# Shaping a helical minibinder against a Chloroflexota DUF309 protein

The target was a DUF309 domain-containing protein from Chloroflexota. Its site was a largely helical surface where aromatic and aliphatic side chains lay among charged ones, many of them arginines.

Target sequence: MREFYSIPIHPRALKGIQLYNQQQYFEAHEELELAWREEHGPIRELYRGILQVGVAYYHISKGNYRGGKIMLERAQRWLKPYPEVCLGIDVENLRSNANLVYQTLLSTPEENISNFITQLFKPILFSNRAK

Starting binder: MSAEEEFEEFIEILLEALSKIDDPEDKQMLILRFAMKYEERIQALLKKVKINLEKFKKAIKKARDLFWDLWEEYQKEVDELEAKGKDEDDEENQ

Here is the predicted structure of the unmutated complex.
Amino acid sequence: MREFYSIPIHPRALKGIQLYNQQQYFEAHEELELAWREEHGPIRELYRGILQVGVAYYHISKGNYRGGKIMLERAQRWLKPYPEVCLGIDVENLRSNANLVYQTLLSTPEENISNFITQLFKPILFSNRAK
Amino acid sequence: MSAEEEFEEFIEILLEALSKIDDPEDKQMLILRFAMKYEERIQALLKKVKINLEKFKKAIKKARDLFWDLWEEYQKEVDELEAKGKDEDDEENQ
Repeated sequence: MREFYSIPIHPRALKGIQLYNQQQYFEAHEELELAWREEHGPIRELYRGILQVGVAYYHISKGNYRGGKIMLERAQRWLKPYPEVCLGIDVENLRSNANLVYQTLLSTPEENISNFITQLFKPILFSNRAK
Repeated sequence: MSAEEEFEEFIEILLEALSKIDDPEDKQMLILRFAMKYEERIQALLKKVKINLEKFKKAIKKARDLFWDLWEEYQKEVDELEAKGKDEDDEENQ
């Protein structure tokens, strides 16, 4: 995607992803929101998509089923248009991991959510290959 | 202050802040922030009240659902406003 290659990752988004990868989802969302507010170009909703996956994981980890479900559903919508690798981010892996969490959430008794599903939370990966 | 009074005050602060925001997407972001902040409070309360878990579960679900109901209502509001704006633009252009 030519329009994405010339845009650097916002420093706040990079910090947010680092926090996300440490499973510090509350703090990650704060940095990603700042990046989202400052970004006005086509990459803007990639930051919101990542933010909402992290928010979903946060709520799942606290036993908030509905928060996890709603945020994962909306995050899929935001992430769908982006290529498999965007700004060096492996977005396809992120979408795949988030979908596995979502499908597992739908099939898990609500009372078991925080202890079982959190084992599926994976870090966001960076890729130098395509794109 | 009781847990219920703290929740009511927390919601009043959220509603006041929402009234000062025009953009529904910014409102949704604020609701996400408040939901996460209140979730921290819920976890602290759960650590204090281990024995009365069943009564607490019902109140917690109600509080959580309020944030998601508000979040979804602003999504409906955005959709309705866009539909009305489109109809008005079409009439003005005739």

The 94-residue minibinder met this site with helices 2 and 3. All structures and binding outcomes here were computed, not measured. Each trial changed binder residues in the running best, and its changes were dropped unless noted.

## Helix 2 and the aromatic patch

Trial 1 made E25S, M36F and E82R. Glu25 had touched target Trp36 and formed a salt bridge with Arg48, Met36 had rested against target Phe26, His29, Val55 and Tyr58, and Glu82 had no stable partner. Our model estimated that the changes boosted binding, and all were carried forward. Ser25 hydrogen-bonded to target Arg48, Phe36 additionally reached target Tyr25, and Arg82 met target Trp78. A phenyl ring plausibly suited the aromatic patch, though the gain belonged to the set.

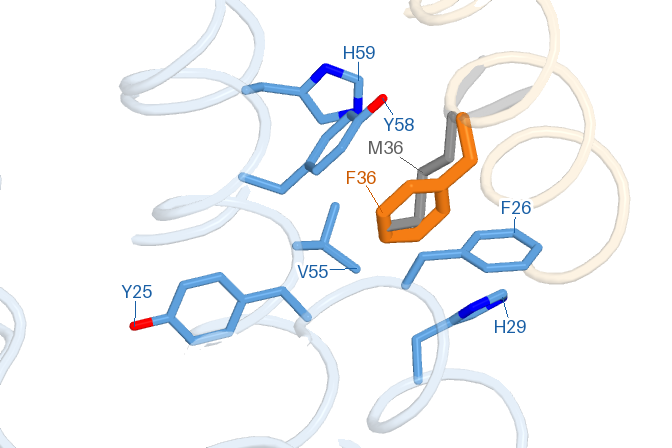
M36F beside Tyr25, Phe26, His29 and Tyr58, with the old side chain gray, the new one orange and target residues blue. The close-ups each come from a single predicted structure, whose polar contacts are dashed; the discussion ignores those that don't recur across predictions.

Trial 2 combined F36Y, W68F and D79E. Phe36 had filled that patch, Trp68 had contacted target His59, Asn64, Gly67, Ile70 and Met71, and Asp79 had paired with target Arg74. With these present, predicted binding appeared greatly diminished, and no reliable complex emerged. Burying a hydroxyl or shrinking the tryptophan could each have been costly.

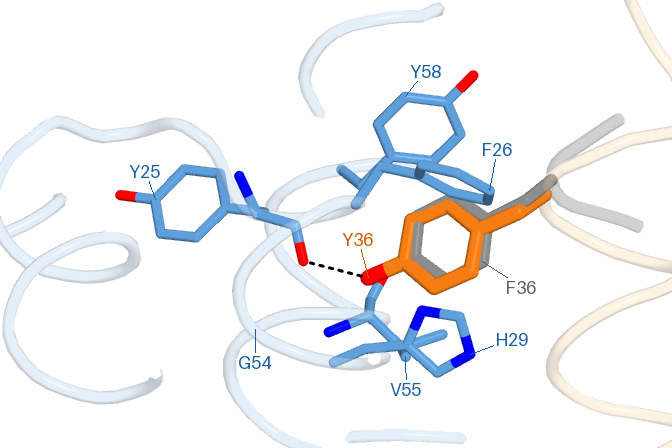
F36Y beside target Tyr25, Phe26, His29 and Tyr58.

Trial 3 introduced L32Q, F36L and D65Y. Leu32 had touched target Val55 and Met71, Phe36 the aromatic patch, and Asp65 target Arg66. The model suggested a far less potent binder and could not place it with certainty. A polar amide on a greasy surface, a lost ring and a lost salt bridge were all possible causes.

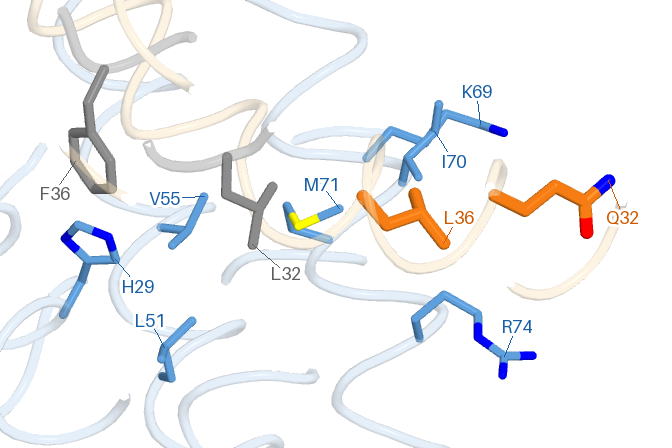
F36L and L32Q laid onto the earlier design's pose, with target His29, Leu51, Val55 and Met71.

## The charged rim and helix 3

Trial 4 made S25N, D26N and D79E, at residues that had bonded to target Arg48, Arg37 and Arg74, respectively. The binder's predicted hold loosened. Asn25 kept its partners and Glu79 switched to target Arg77, but Asn26 offered target Arg37 only a hydrogen bond. Binder Arg33 also left target Glu30 and sat near Arg37, so poorer charge balance was a likely contributor.

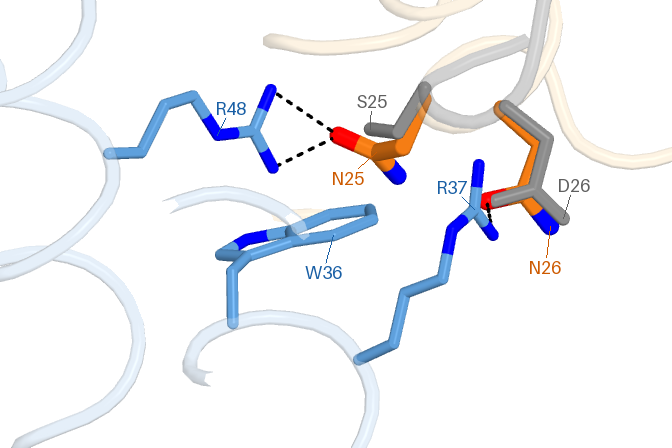
S25N and D26N beside target Trp36, Arg37 and Arg48.

Trial 5 combined S25D, W68M and Q75E. Ser25 had touched target Trp36 and Arg48, Trp68 the surface around target Gly67, and Gln75 target Arg74. The prediction marked this as probably a worse binder. Asp25 and Glu75 gained salt bridges to their arginines, but Met68 lost target His59 and Asn64. Methionine may have been too slender to replace the indole.

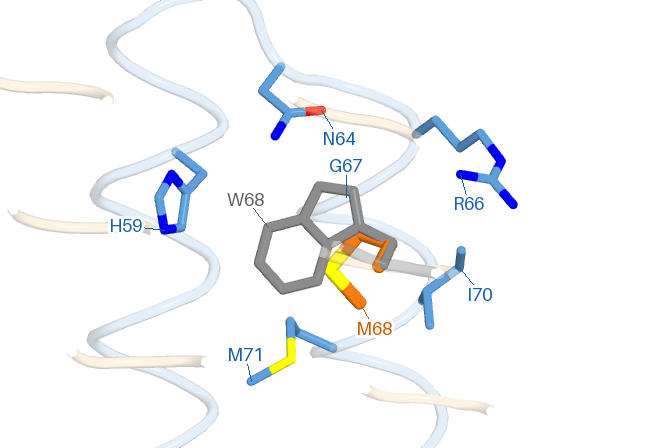
W68M beside target His59, Asn64, Gly67, Ile70 and Met71.

Trial 6 repeated S25D and W68M with F36M, removing the ring that had reached target Tyr25. Once they were introduced, the modelled interaction weakened. Asp25 again paired with target Arg48, while the methionines gave up target Tyr25, His59 and Asn64. Reduced aromatic coverage would fit both trials, although a cost from Asp25 could not be excluded.

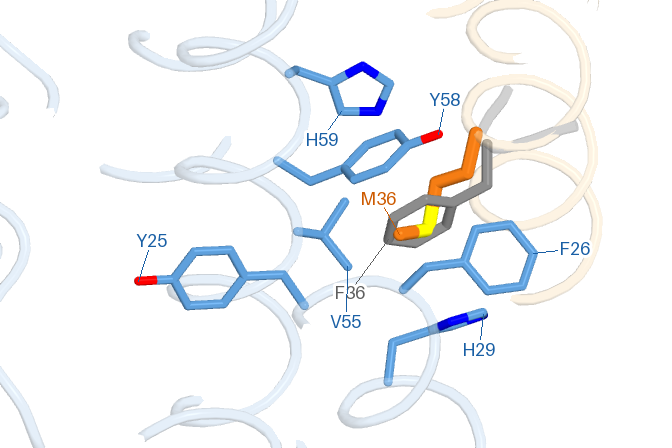
F36M beside target Tyr25, Phe26, His29 and Tyr58.

Trial 7 made Q28I, E40L and D79F. Gln28 had only grazed target Arg48, and Glu40 target Tyr58, while Asp79 had paired with target Arg74. Our model estimated sharply diminished binding and found no dependable arrangement. Exchanging polar residues for hydrophobic ones may have suited this polar rim poorly.

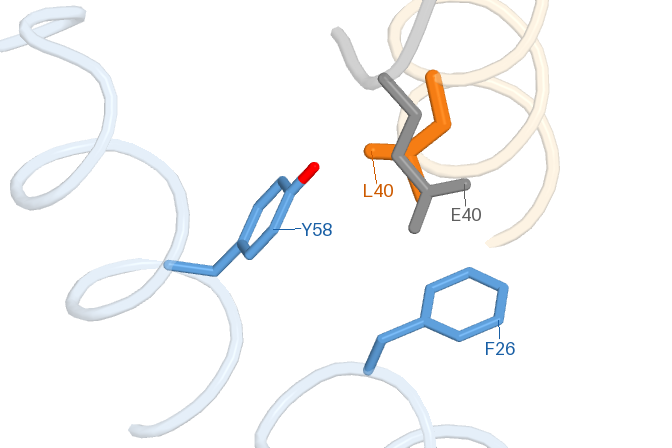
E40L beside target Phe26 and Tyr58.

## The ends and edges of the site

Trial 8 introduced M29F, R64N and Q75L. Met29 had nestled among target Glu33, Trp36, Arg48 and Leu51. Arg64 had hydrogen-bonded to the backbone of target Lys62 and Gly63, and Gln75 had touched target Arg74. Predicted binding appeared much reduced. Phe29 and Leu75 kept the same neighbours, while the new Asn64 traded the backbone bonds for one to target Asn64, and binder Trp68 lost its hydrogen bond. These modest shifts did not explain so large a fall.

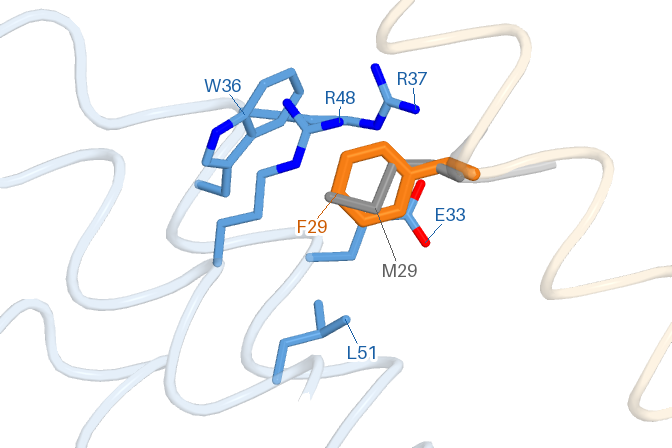
M29F beside target Glu33, Trp36, Arg48 and Leu51.

Trial 9 combined S25E, D69Q and D79T, at residues that had bonded to target Arg48, Arg66 and Arg74, respectively. The calculation suggested these could render the binder far less potent, and its position became uncertain. Glu25 had been accommodated in the starting design, so suspicion fell more on removing the acids from helix 3.

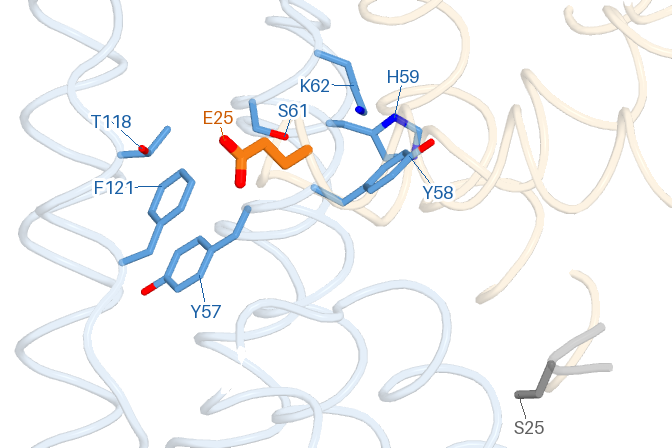
S25E laid onto the earlier design's pose, with target Tyr57, Tyr58, His59 and Lys62.

Trial 10 made M29D, V78E and R82N. Met29 had occupied the hollow by target Trp36 and Leu51, while Val78 and Arg82 had touched target Trp78. The computed hold loosened drastically. None of the replacements kept a stable contact, probably because short or acidic side chains were poor partners for these nonpolar surfaces.

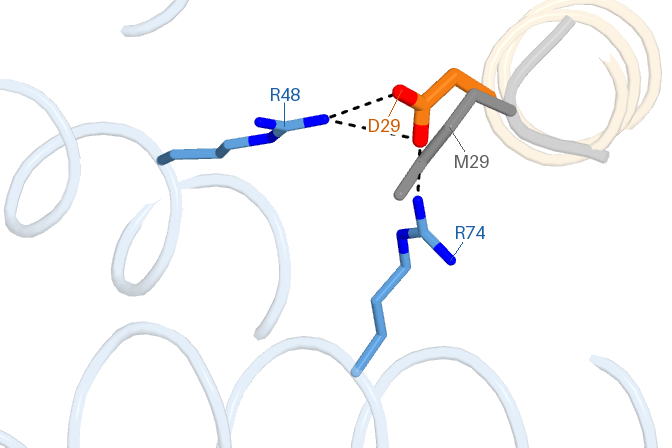
M29D with target Arg48 and Arg74, the old binder laid onto the new pose.

Trial 11 combined S25E, E39Q and D79Q. Ser25 had bonded to target Arg48, Glu39 had leaned on target Tyr58 and Lys62, and Asp79 had paired with target Arg74. This was predicted to be a much worse binder, with no trustworthy placement. As in trial 9, Glu25 arrived while Asp79 left, so their effects remained entangled.

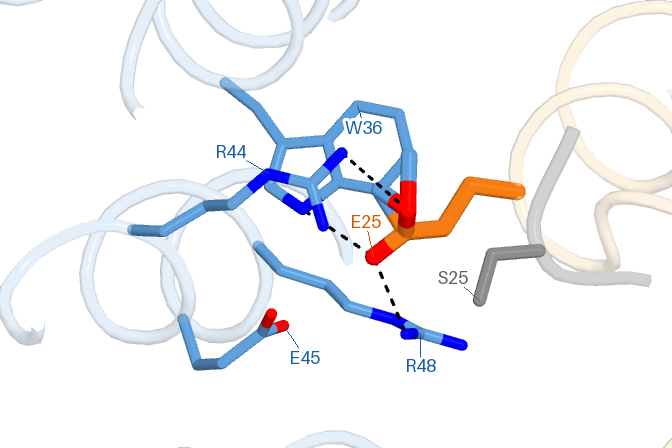
S25E beside target Trp36, Arg44, Glu45 and Arg48.

Trial 12 brought together M29F, E39Q and R64N, at residues that had met target Trp36, Tyr58 and the Lys62–Gly63 backbone, respectively. The modelled interaction persisted essentially unaltered, and the running best stayed. Phe29 and Gln39 kept their neighbours, while binder Asn64 lacked the backbone bonds. Those bonds therefore seemed dispensable here, and Q75L became the likelier culprit in trial 8, unless E39Q was compensating.

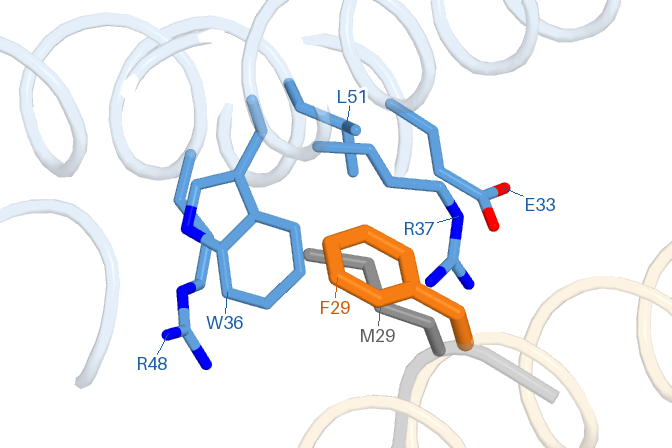
M29F beside target Glu33, Trp36, Arg48 and Leu51.

## Around target His59, Tyr58 and Arg74

Trial 13 made A35R, K57E and D69L. Ala35 had brushed target His59, Lys57 had no lasting partner, and Asp69 had paired with target Arg66. Our model estimated a steep loss of binding and could not settle on a complex. Arginine may have crowded the space by target His59, and leucine could not replace the salt bridge.

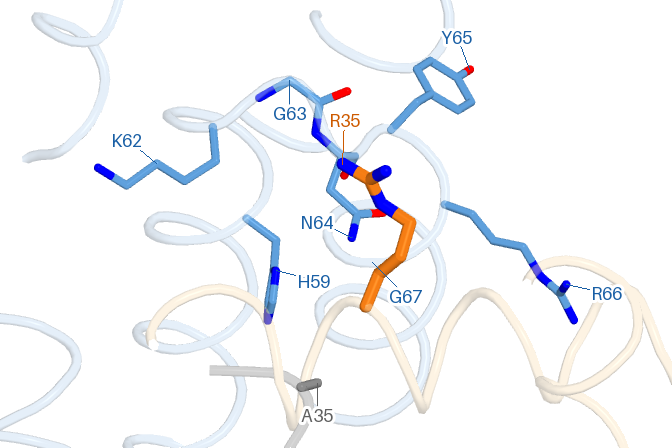
A35R laid onto the earlier design's pose, with target His59, Lys62, Asn64 and Arg66.

Trial 14 introduced L32I, E40D and Q75W. Leu32 had touched target Val55 and Met71, Glu40 had grazed target Tyr58, and Gln75 had rested on target Arg74. In their presence, predicted binding appeared enhanced, and this became the running best. Ile32 kept its partners, Asp40 hydrogen-bonded to target Tyr58, and Trp75 spread across target Arg74, Arg77 and Trp78, although Asp79 lost its bridge to target Arg74. An indole can stack against both arginines and aromatic rings, a plausible advantage, but no change was tested alone.

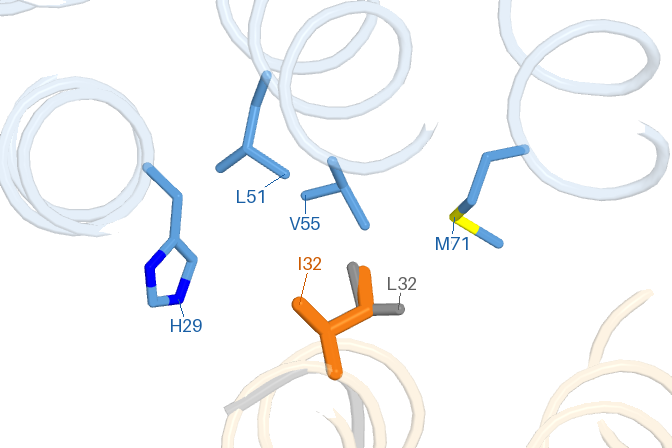
L32I beside target His29, Leu51, Val55 and Met71.

Trial 15 combined A35S, Q43N and R64Q. Ala35 had brushed target His59, Gln43 had touched target Lys62, and Arg64 had bonded to the Lys62–Gly63 backbone. The model suggested a far less potent binder. Ser35 hydrogen-bonded to target His59, but Asn43 scarcely reached target Lys62 and Gln64 lost the backbone bonds. Since trial 12 had tolerated losing those bonds, the shorter residue 43 or the polar residue 35 may have contributed.

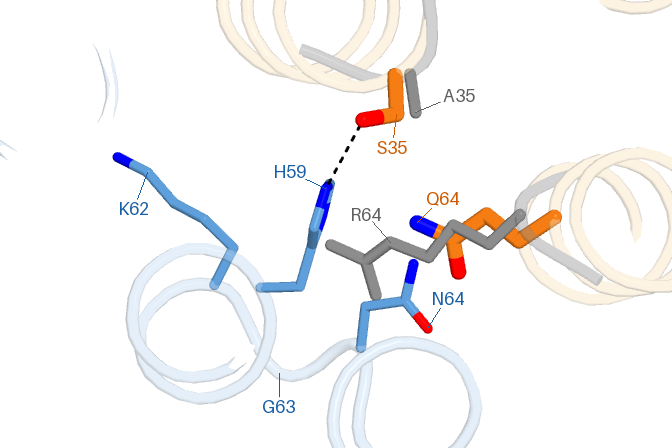
R64Q and A35S beside target His59, Lys62, Gly63 and Asn64.

## Along helix 2 and across to helix 3

Trial 16 made D26N, Q28E and A35S. Asp26 had paired with target Arg37, while Gln28 and Ala35 had lightly touched target Arg48 and His59. The predicted hold slackened. Glu28 gained bonds to target Arg48 and Gln52, and Ser35 to target His59. However, Asn26 again reduced a salt bridge to a hydrogen bond, and helix 3 lost contacts with target Arg74, Arg77 and Trp78. Those losses perhaps outweighed the additions.

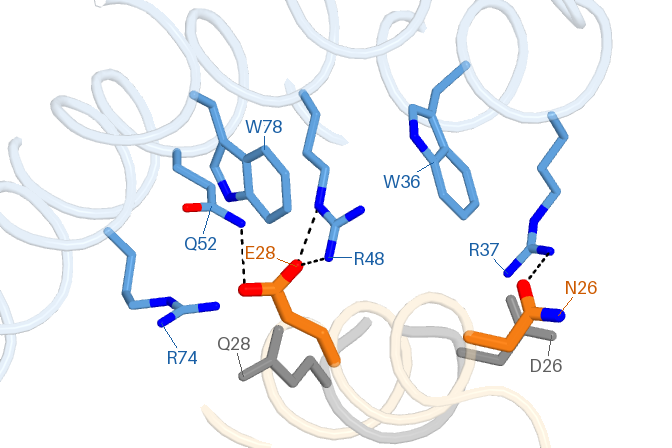
Q28E and D26N beside target Arg37, Arg48 and Gln52.

Trial 17 introduced I32V, E39S and W75Y. Ile32 had contacted target Val55 and Met71, Glu39 target Tyr58 and Lys62, and Trp75 the surface by target Trp78. The prediction pointed to a much poorer binder, without a convincing docked position. Every replacement was smaller, so thinner packing was a reasonable guess.

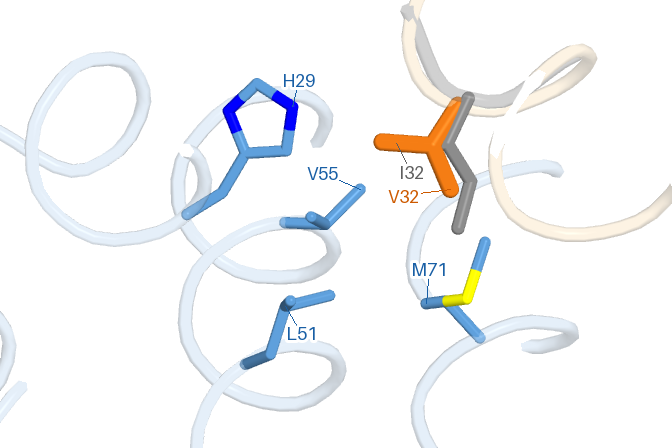
I32V beside target His29, Leu51, Val55 and Met71.

Trial 18 combined D26S, A35P and D65E. Asp26 and Asp65 had formed salt bridges with target Arg37 and Arg66, and Ala35 had lain near target His59. Once these were introduced, the computed interaction weakened severely, leaving no credible binding mode. Proline probably disrupted helix 2, and serine removed a complementary charge.

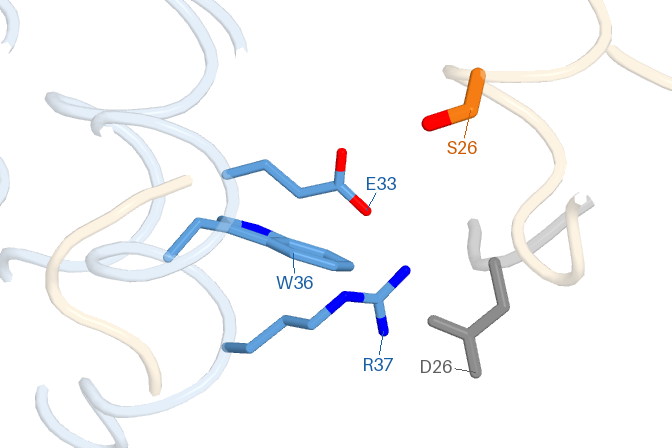
D26S laid onto the earlier design's pose, with target Glu33, Trp36 and Arg37.

## What the target favored

The best design came from trial 14 and carried E25S, L32I, M36F, E40D, Q75W and E82R. Its interface was modelled with confidence, and it was predicted to bind far better than the start.

Final binder: MSAEEEFEEFIEILLEALSKIDDPSDKQMLIIRFAFKYEDRIQALLKKVKINLEKFKKAIKKARDLFWDLWEEYWKEVDELRAKGKDEDDEENQ

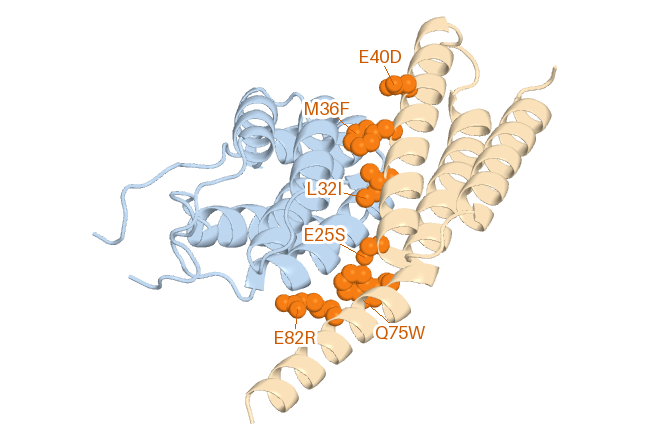
The final complex, with the target pale blue, the binder pale orange and side chains differing from the start as orange spheres.

Because changes came in groups, the preferences remained inferences. On helix 2, the predictions favored methionine or phenylalanine at 29 against target Trp36, isoleucine or leucine at 32 against target Val55 and Met71, and phenylalanine at 36 in the aromatic patch. On helix 3, they favored tryptophans at 68 and 75, flanking the untested Trp71 and covering the target from His59 to Trp78, with Val78 and Arg82 alongside.

Around that core, they favored aspartates at binder positions 26, 65, 69 and 79 facing target arginines, small hydrogen-bonding residues at 25 and 40, and alanine at 35. They disfavored shrinking the large rings, putting polar groups into the hydrophobic core, placing proline within helix 2, and neutralizing the acids that met the target's arginines.